# Editing a nanobody against a DUF6795 protein

A phenylalanine sits on a strand at this binding site, offering a binder an aromatic surface alongside a methionine and two tyrosines. It belongs to the target, a DUF6795 domain-containing protein from Pirellulaceae.

Target sequence: MSNYARSMTFLWLLVPLSLAFTGCGGNDSGLYQVKGRLTHQGEPIAGMMIFFVPENTGEHPESYATTDDEGHFEMKVVSTPGVAPGKHTVYVQDPAAVQGGKTSTAKSYLAVLKKYGSEKKSTFTITVEEDMPDLELKLD

Starting nanobody (VHH): DVQLQASGGGSVQAGGSLRLSCVASQNILIYAMTGWYRQVPGSQRERVALILEQFTNYAGSVEGRFTISRDNAKNSIYLQMNNLKPEDSAVYYCRAQLLTVYWGQGTQVTVSS

Predicted starting complex, target first:
């Protein structure tokens, strides 16, 4: 019992060393989780589509999400949650305006859309290097 | 592996129209974010139009003149370009993205005054 117990303990301590080959901090898709809430001057922004445009659009996919009634979102690529690593430009769109619906008249909604409503207008960037499960995305 | 084949470029006078086509080698369009990009020599490639499910988005300089569309049965994406201007002259590329990004070859559009 004693010799096998020490061998098992030593083997168990060596198992963490084999995990060093998993140098990726994201999920199986190579994406990092990005969840949070979209705000403008502390107010949540509901029903807004968010895009994270990677600096290297030639090789990395864009991520997108639409905020819920409380301004919460989870970024995704197609059906896979997450955002590619690296620097991203953040911009927003009103899904109703492009799909033929009723645009929100909320002051905060319109302010965010005016300032961040296209990739070229937006100066907001975020760098994704790890999971961000509680991001407050402040588009002031 | 997915391949994209772009076509439909050419020369046209200002005010004219062209329709670009991009055919995917696999049936990916239900899920993919797809778009058209253009590049003028000496400039960065810029997005002109995007389609994702029912959502479409356009660069301000082309809004109201260009229409992106998708035909899932033909694995094809189109860009209808109306009222063309000389500043629309560029090489146009289609792009499709799933987890992997795919580019088509460029097709030249030339709009003369």
């Amino acid at each position: 019992m004693s010799n096998y117990a020490r061998s098992m303990t030593f083997l168990w301590l060596l198992v963490p060393l084999s995990l060093a080959f998993t140098g990726c901090g994201g999920n199986d898709s190579g994406l990092y989780q990005v969840k949070g809430r979209l705000t403008h001057q502390g107010e949540p922004i509901a029903g807004m589509m968010i895009f994270f445009v990677p600096e290297n659009t030639g090789e990395h996919p864009e991520s997108y999400a639409t905020t819920d009634d409380e301004g919460h979102f989870e970024m995704k690529v197609v059906s896979t949650p997450g955002v590619a690593p690296g620097k991203h430009t953040v911009y927003v769109q009103d899904p109703a305006a492009v799909q033929g619906g009723k645009t929100s008249t909320a002051k905060s909604y319109l302010a965010v859309l005016k300032k961040y409503g296209s990739e070229k207008k937006s100066t907001f960037t975020i760098t994704v290097e790890e999971d961000m499960p509680d991001l407050e995305l402040k588009l002031d | 592996d997915v391949q994209l084949q772009a076509s439909g470029g050419g020369s046209v006078q200002a005010g004219g129209s062209l329709r670009l086509s991009c055919v995917a080698s696999q049936n990916i369009l239900i899920y993919a974010m797809t778009g058209w990009y253009r590049q003028v020599p000496g400039s960065q490639r810029e997005r002109v139009a995007l389609i994702l499910e029912q959502f479409t988005n356009y660069a301000g300089s082309v809004e109201g003149r260009f229409t992106i569309s998708r035909d899932n049965a033909k694995n094809s994406i189109y860009l209808q370009m109306n009222n063309l201007k000389p500043e629309d002259s560029a090489v146009y590329y289609c792009r499709a993205q799933l987890l992997t990004v795919y580019w088509g070859q460029g097709t030249q559009v030339t709009v003369s005054s």

Numbering runs sequentially along each chain, not by an antibody scheme. All structures and binding effects here came from computation, not experiment.

That phenylalanine, target F51, initially lay against binder M33 in CDR1 and F55 in CDR2. CDR3 followed the target's T57 to E62 loop, while binder framework residues E46 and R47 formed salt bridges with target K120 and E62, respectively. Each step edited the best design so far, called the reference.

## Step 1: Y31I+Q54D+T56W

Y31I+Q54D+T56W ranked better than the start and became the reference. In CDR2, W56 packed against target V98, which threonine had only grazed, while D54 stayed at the margin. In CDR1, I31 kept tyrosine's contact with target V78. The larger nonpolar surface of tryptophan may have helped, but no edit was tested alone.

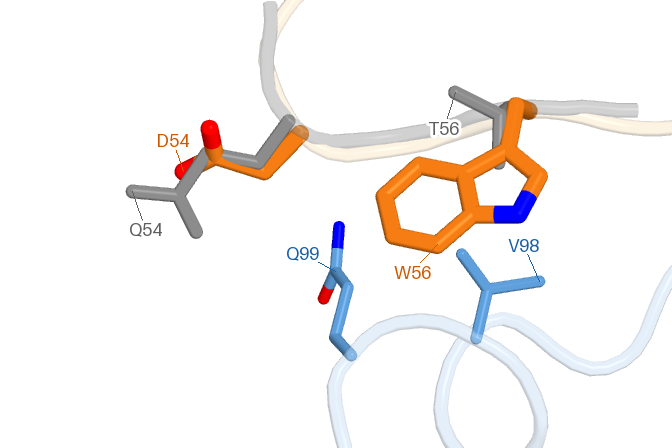
Q54D+T56W beside target V98 and Q99, with old side chains gray, new ones orange and target residues blue. Dashes in these pictures mark polar contacts in a single prediction; only those that persist from model to model count as bonds in the text.

## Step 2: N57E

Predicted affinity rose with N57E, and the edit was carried forward. In the reference, this CDR2 asparagine only brushed target Y91 and Q93. Glutamate packed against Y91 and hydrogen-bonded to it, probably because its longer side chain reached the hydroxyl more easily. The backbone of binder D54 also gained a hydrogen bond to target Q99.

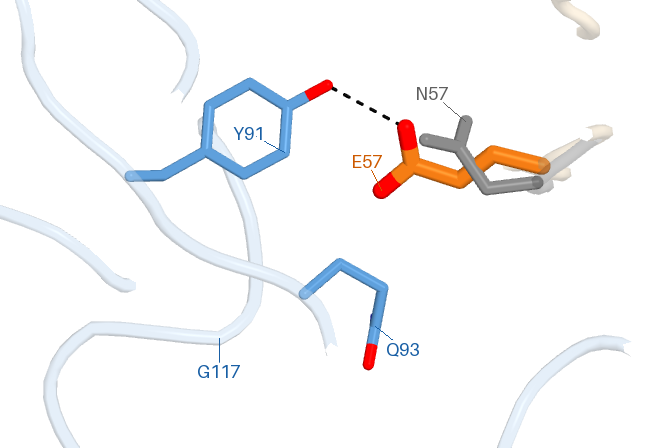
N57E with target Y91, Q93 and G117.

## Step 3: L52V+W56I+E57F

L52V+W56I+E57F ranked about level with the reference and was not kept. Within CDR2, F57 exchanged the bond to target Y91 for packing on M49, F51, Q93 and P95. Binder V52 reached more target residues, but I56 lost tryptophan's packing, and binder F55 came away from target F51 and Q93. Gains and losses may have cancelled.

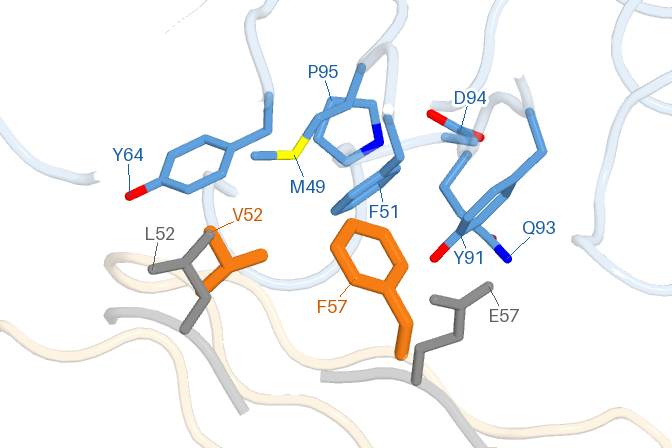
E57F+L52V among target M49, F51, Y64, Y91, Q93 and P95.

## Step 4: L50P

L50P scored far below the reference. Leucine in CDR2 had rested on target F51, whereas proline made no lasting contact. Other interactions went too, including the hydrogen bond from binder R47 to target Y91. Proline restricts the backbone and lacks an amide hydrogen, so it may have distorted the surrounding binding surface.

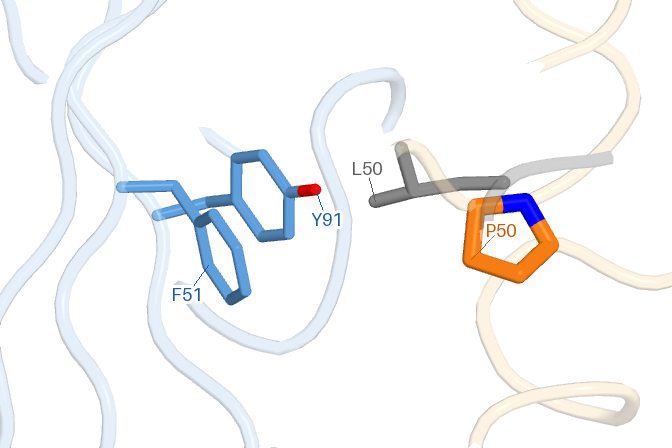
L50P near target F51 and Y91.

## Step 5: L50I+Q97L+L98M

With L50I+Q97L+L98M, predicted affinity fell steeply. The binder could not be placed reliably, leaving no new contacts to interpret. In the reference, CDR3 Q97 had hydrogen-bonded to the backbone of target E62. A leucine side chain cannot do that, although either accompanying edit could also have been responsible.

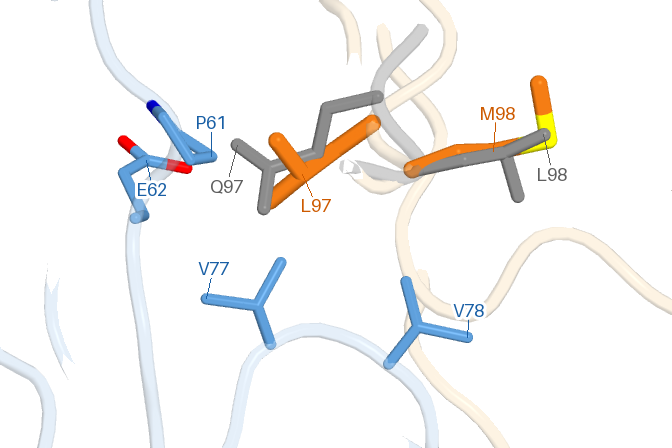
Q97L+L98M with target P61, E62, V77 and V78.

## Step 6: L52I+R95P+L99T

L52I+R95P+L99T ranked far worse. In CDR3, proline removed arginine's hydrogen bonds to the backbone of target T57 and H60, and the smaller T99 only skimmed target S29, V77 and T80, where leucine had packed. Binder I52 still met target Y64. The CDR3 edits therefore seem the likelier causes, though their shares are unknown.

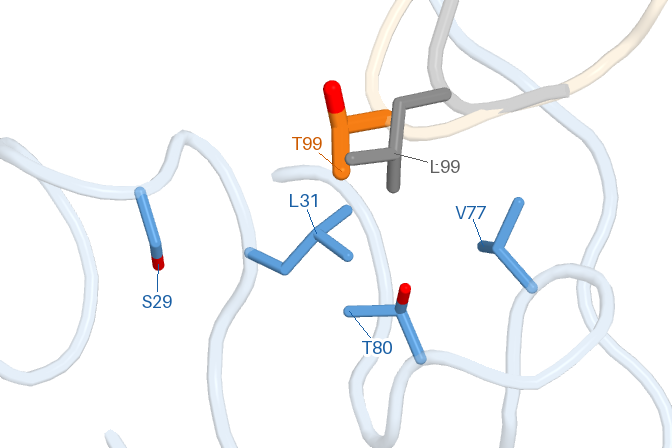
L99T beside target S29, L31, V77 and T80.

## Step 7: L98F

The L98F variant was predicted to bind more weakly than the reference. Leucine at this CDR3 position had made only glancing contact with target P61, V77 and V78, while phenylalanine packed against V78. The contacts do not explain the decline, a reminder that added packing need not improve a design.

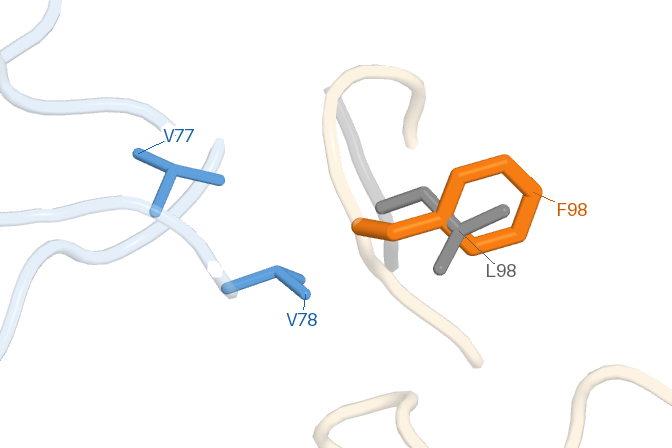
L98F next to target V77 and V78.

## Step 8: M33K+L52V+V101A

Predicted affinity decreased sharply with M33K+L52V+V101A, and no trustworthy complex emerged. Binder M33 had lain against target F51, E62 and Y64, and binder V101 against target H60 and P61. Burying a lysine charge among aromatic rings could be costly, as could shortening two nonpolar side chains, but these effects were not separated.

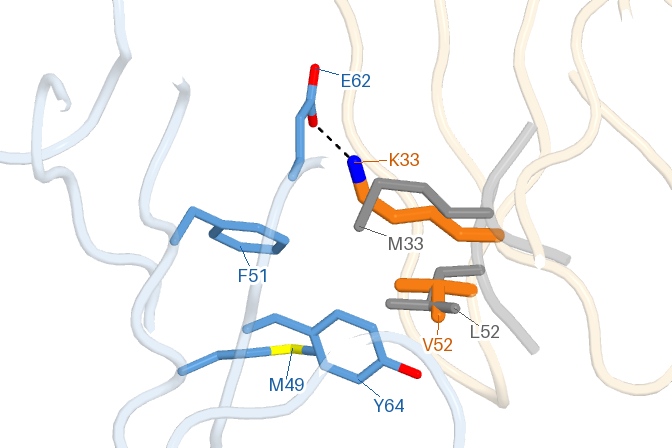
M33K+L52V with target M49, F51, E62 and Y64.

## Step 9: L98Y

L98Y scored below the reference. Like phenylalanine, tyrosine settled against target V78, which leucine had hardly reached. Two single edits now suggested that an aromatic ring suits this CDR3 position poorly, with or without a hydroxyl, for reasons the contacts did not reveal.

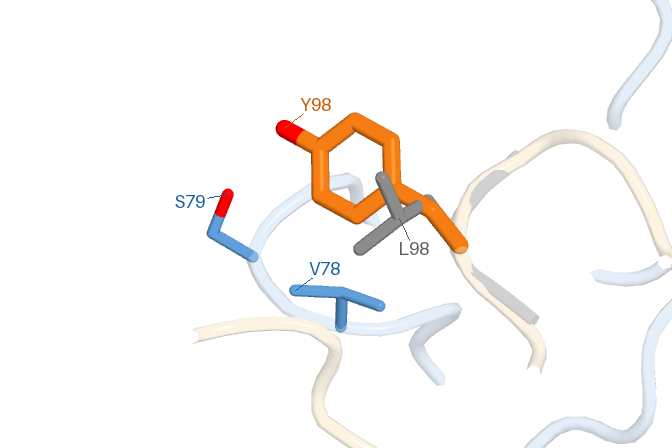
L98Y near target V78 and S79.

## Step 10: L52Y+R95V+V101L

L52Y+R95V+V101L was predicted to bind far more weakly, and its position on the target was uncertain. Valine cannot reproduce the side-chain hydrogen bonds from binder R95 to the target loop. That reading agrees with step 6, but the extra bulk at binder positions 52 and 101 may also have mattered.

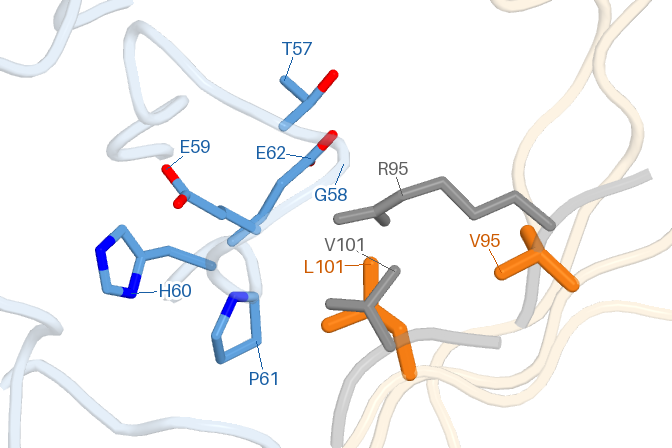
V101L+R95V along the target loop from T57 to E62.

## Step 11: M33L+L52V+D54E

M33L+L52V+D54E left predicted affinity essentially unchanged, so the reference stayed. Binder L33 retained target Y64 but lost F51 and E62. Binder V52 and E54 preserved their predecessors' contacts, and binder E53 gained a salt bridge with target K76. These conservative edits were tolerated together, making L52V an unlikely sole cause of the fall in step 8.

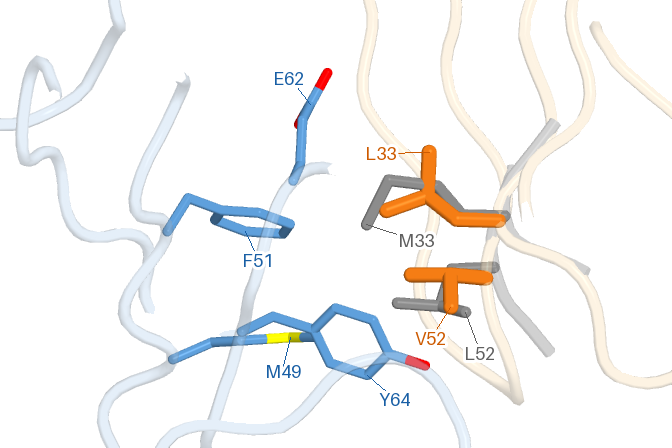
M33L+L52V beside target M49, F51, E62 and Y64.

## Step 12: I30S+L50F+F55Y

I30S+L50F+F55Y scored above the reference and replaced it. In CDR2, F50 kept leucine's contact with target F51, now ring against ring. Binder Y55 still covered target M49, F51 and V98, and met P95 in place of Q93, while binder W56 lost its packing on V98. Neither residue at binder position 30 held a steady contact. A better aromatic fit is plausible, but no single edit can take the credit.

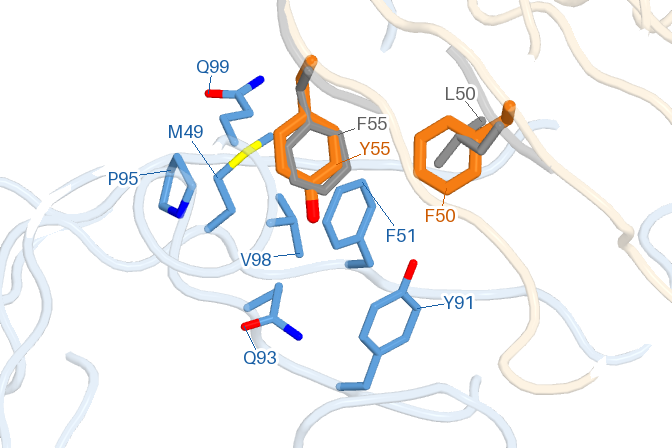
F55Y+L50F among target M49, F51, Q93, P95 and V98.

## Step 13: I31V+Y55F+L99Q

Against the new reference, I31V+Y55F+L99Q ranked worse. Binder Q99 hydrogen-bonded to target T80 and the V77 backbone, but gave up leucine's packing on target L31 and V77. Binder V31 scarcely reached target V78, while F55 kept tyrosine's contacts and added target Q93. Binder M33 also left target F51 and Y64, and binder E46 lost its salt bridge. The new hydrogen bonds apparently did not repay these losses.

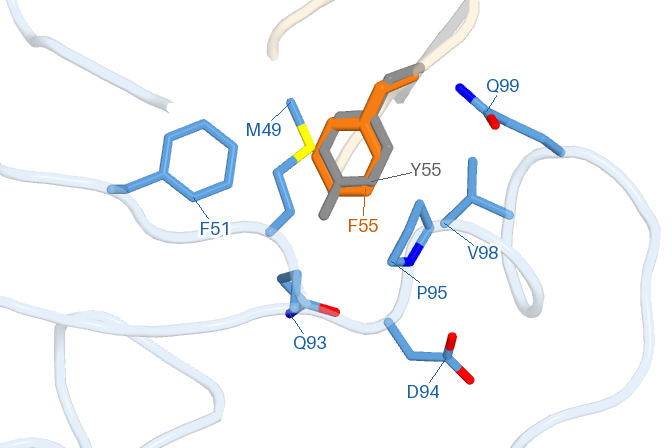
Y55F with target M49, F51, Q93, P95 and V98.

## Step 14: I31M+L98F+V101L

Predicted affinity fell with I31M+L98F+V101L. Binder M31 only grazed target V78, F98 remained peripheral, and L101 touched the same loop residues as valine. Binder M33 and E46 suffered the same losses as in step 13, although binder R95 gained a salt bridge with target E62. L98F had been unfavorable alone and may have contributed again.

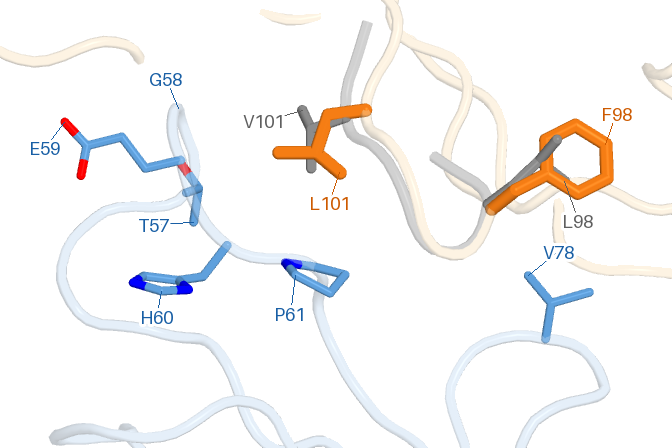
V101L+L98F near target E59, H60, P61 and V78.

## Step 15: L52W+W56G+L98E

L52W+W56G+L98E scored far below the reference. Binder W52 still lay against target Y64, but G56 lost tryptophan's packing on target Q99, and E98 made little contact. Binder M33 and Y55 parted from target F51 and P95, respectively. Crowding by tryptophan, a more flexible CDR2 or the added charge could each have played a part.

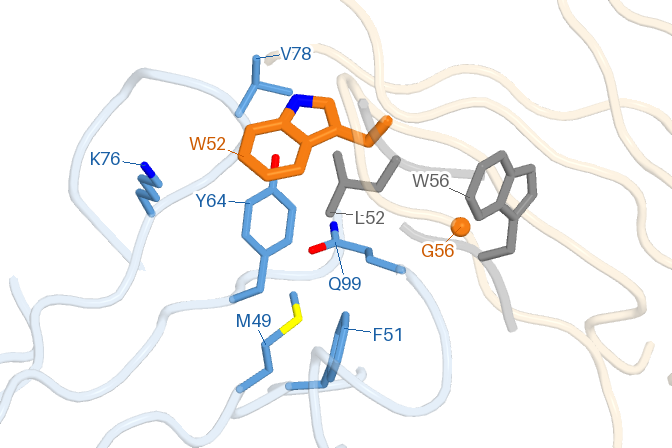
L52W+W56G with target M49, F51, Y64 and Q99.

## The resulting design

The best design came from step 12. It carried I30S+Y31I+L50F+Q54D+F55Y+T56W+N57E, ranked far better than the start and had a confidently predicted interface.

Final sequence: DVQLQASGGGSVQAGGSLRLSCVASQNILSIAMTGWYRQVPGSQRERVAFILEDYWEYAGSVEGRFTISRDNAKNSIYLQMNNLKPEDSAVYYCRAQLLTVYWGQGTQVTVSS

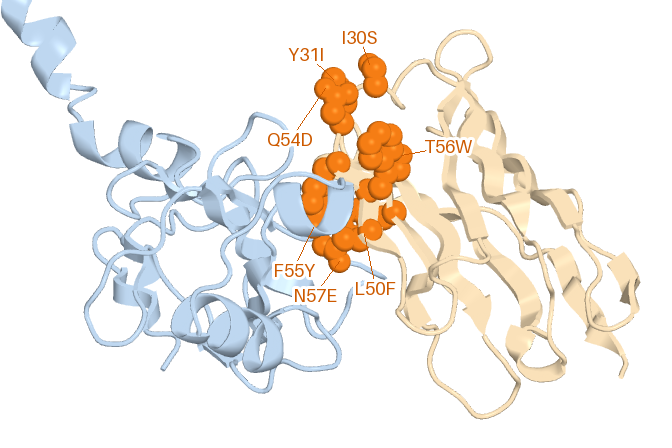
The whole final complex, with the target pale blue, the binder pale orange and side chains that differ from the start as orange spheres.

## What this target wants from a binder

The predictions favored nonpolar and aromatic cover over target M49, F51 and Y64, supplied by binder M33, F50, L52 and Y55. Beside this patch, they favored glutamate at binder position 57 to hydrogen-bond with target Y91, the only improvement traced to a single edit. Binder D54 and W56 met target Q99.

Along the target's T57 to E62 loop, the preferred design kept binder R95, Q97 and W103 as hydrogen-bond partners for the backbone, with V101 providing packing. Aliphatic binder residues I31 and L99 covered target V78 and V77. The framework added polar contacts, from binder Y37 and R47 to target E62 and from binder E46 to target K120.

The predictions most clearly disfavored proline at binder position 50 and phenylalanine or tyrosine at 98. With less certainty, because the edits came in groups, they also argued against replacing binder R95 or Q97, putting lysine at 33, placing a large ring at 52 or making 99 polar.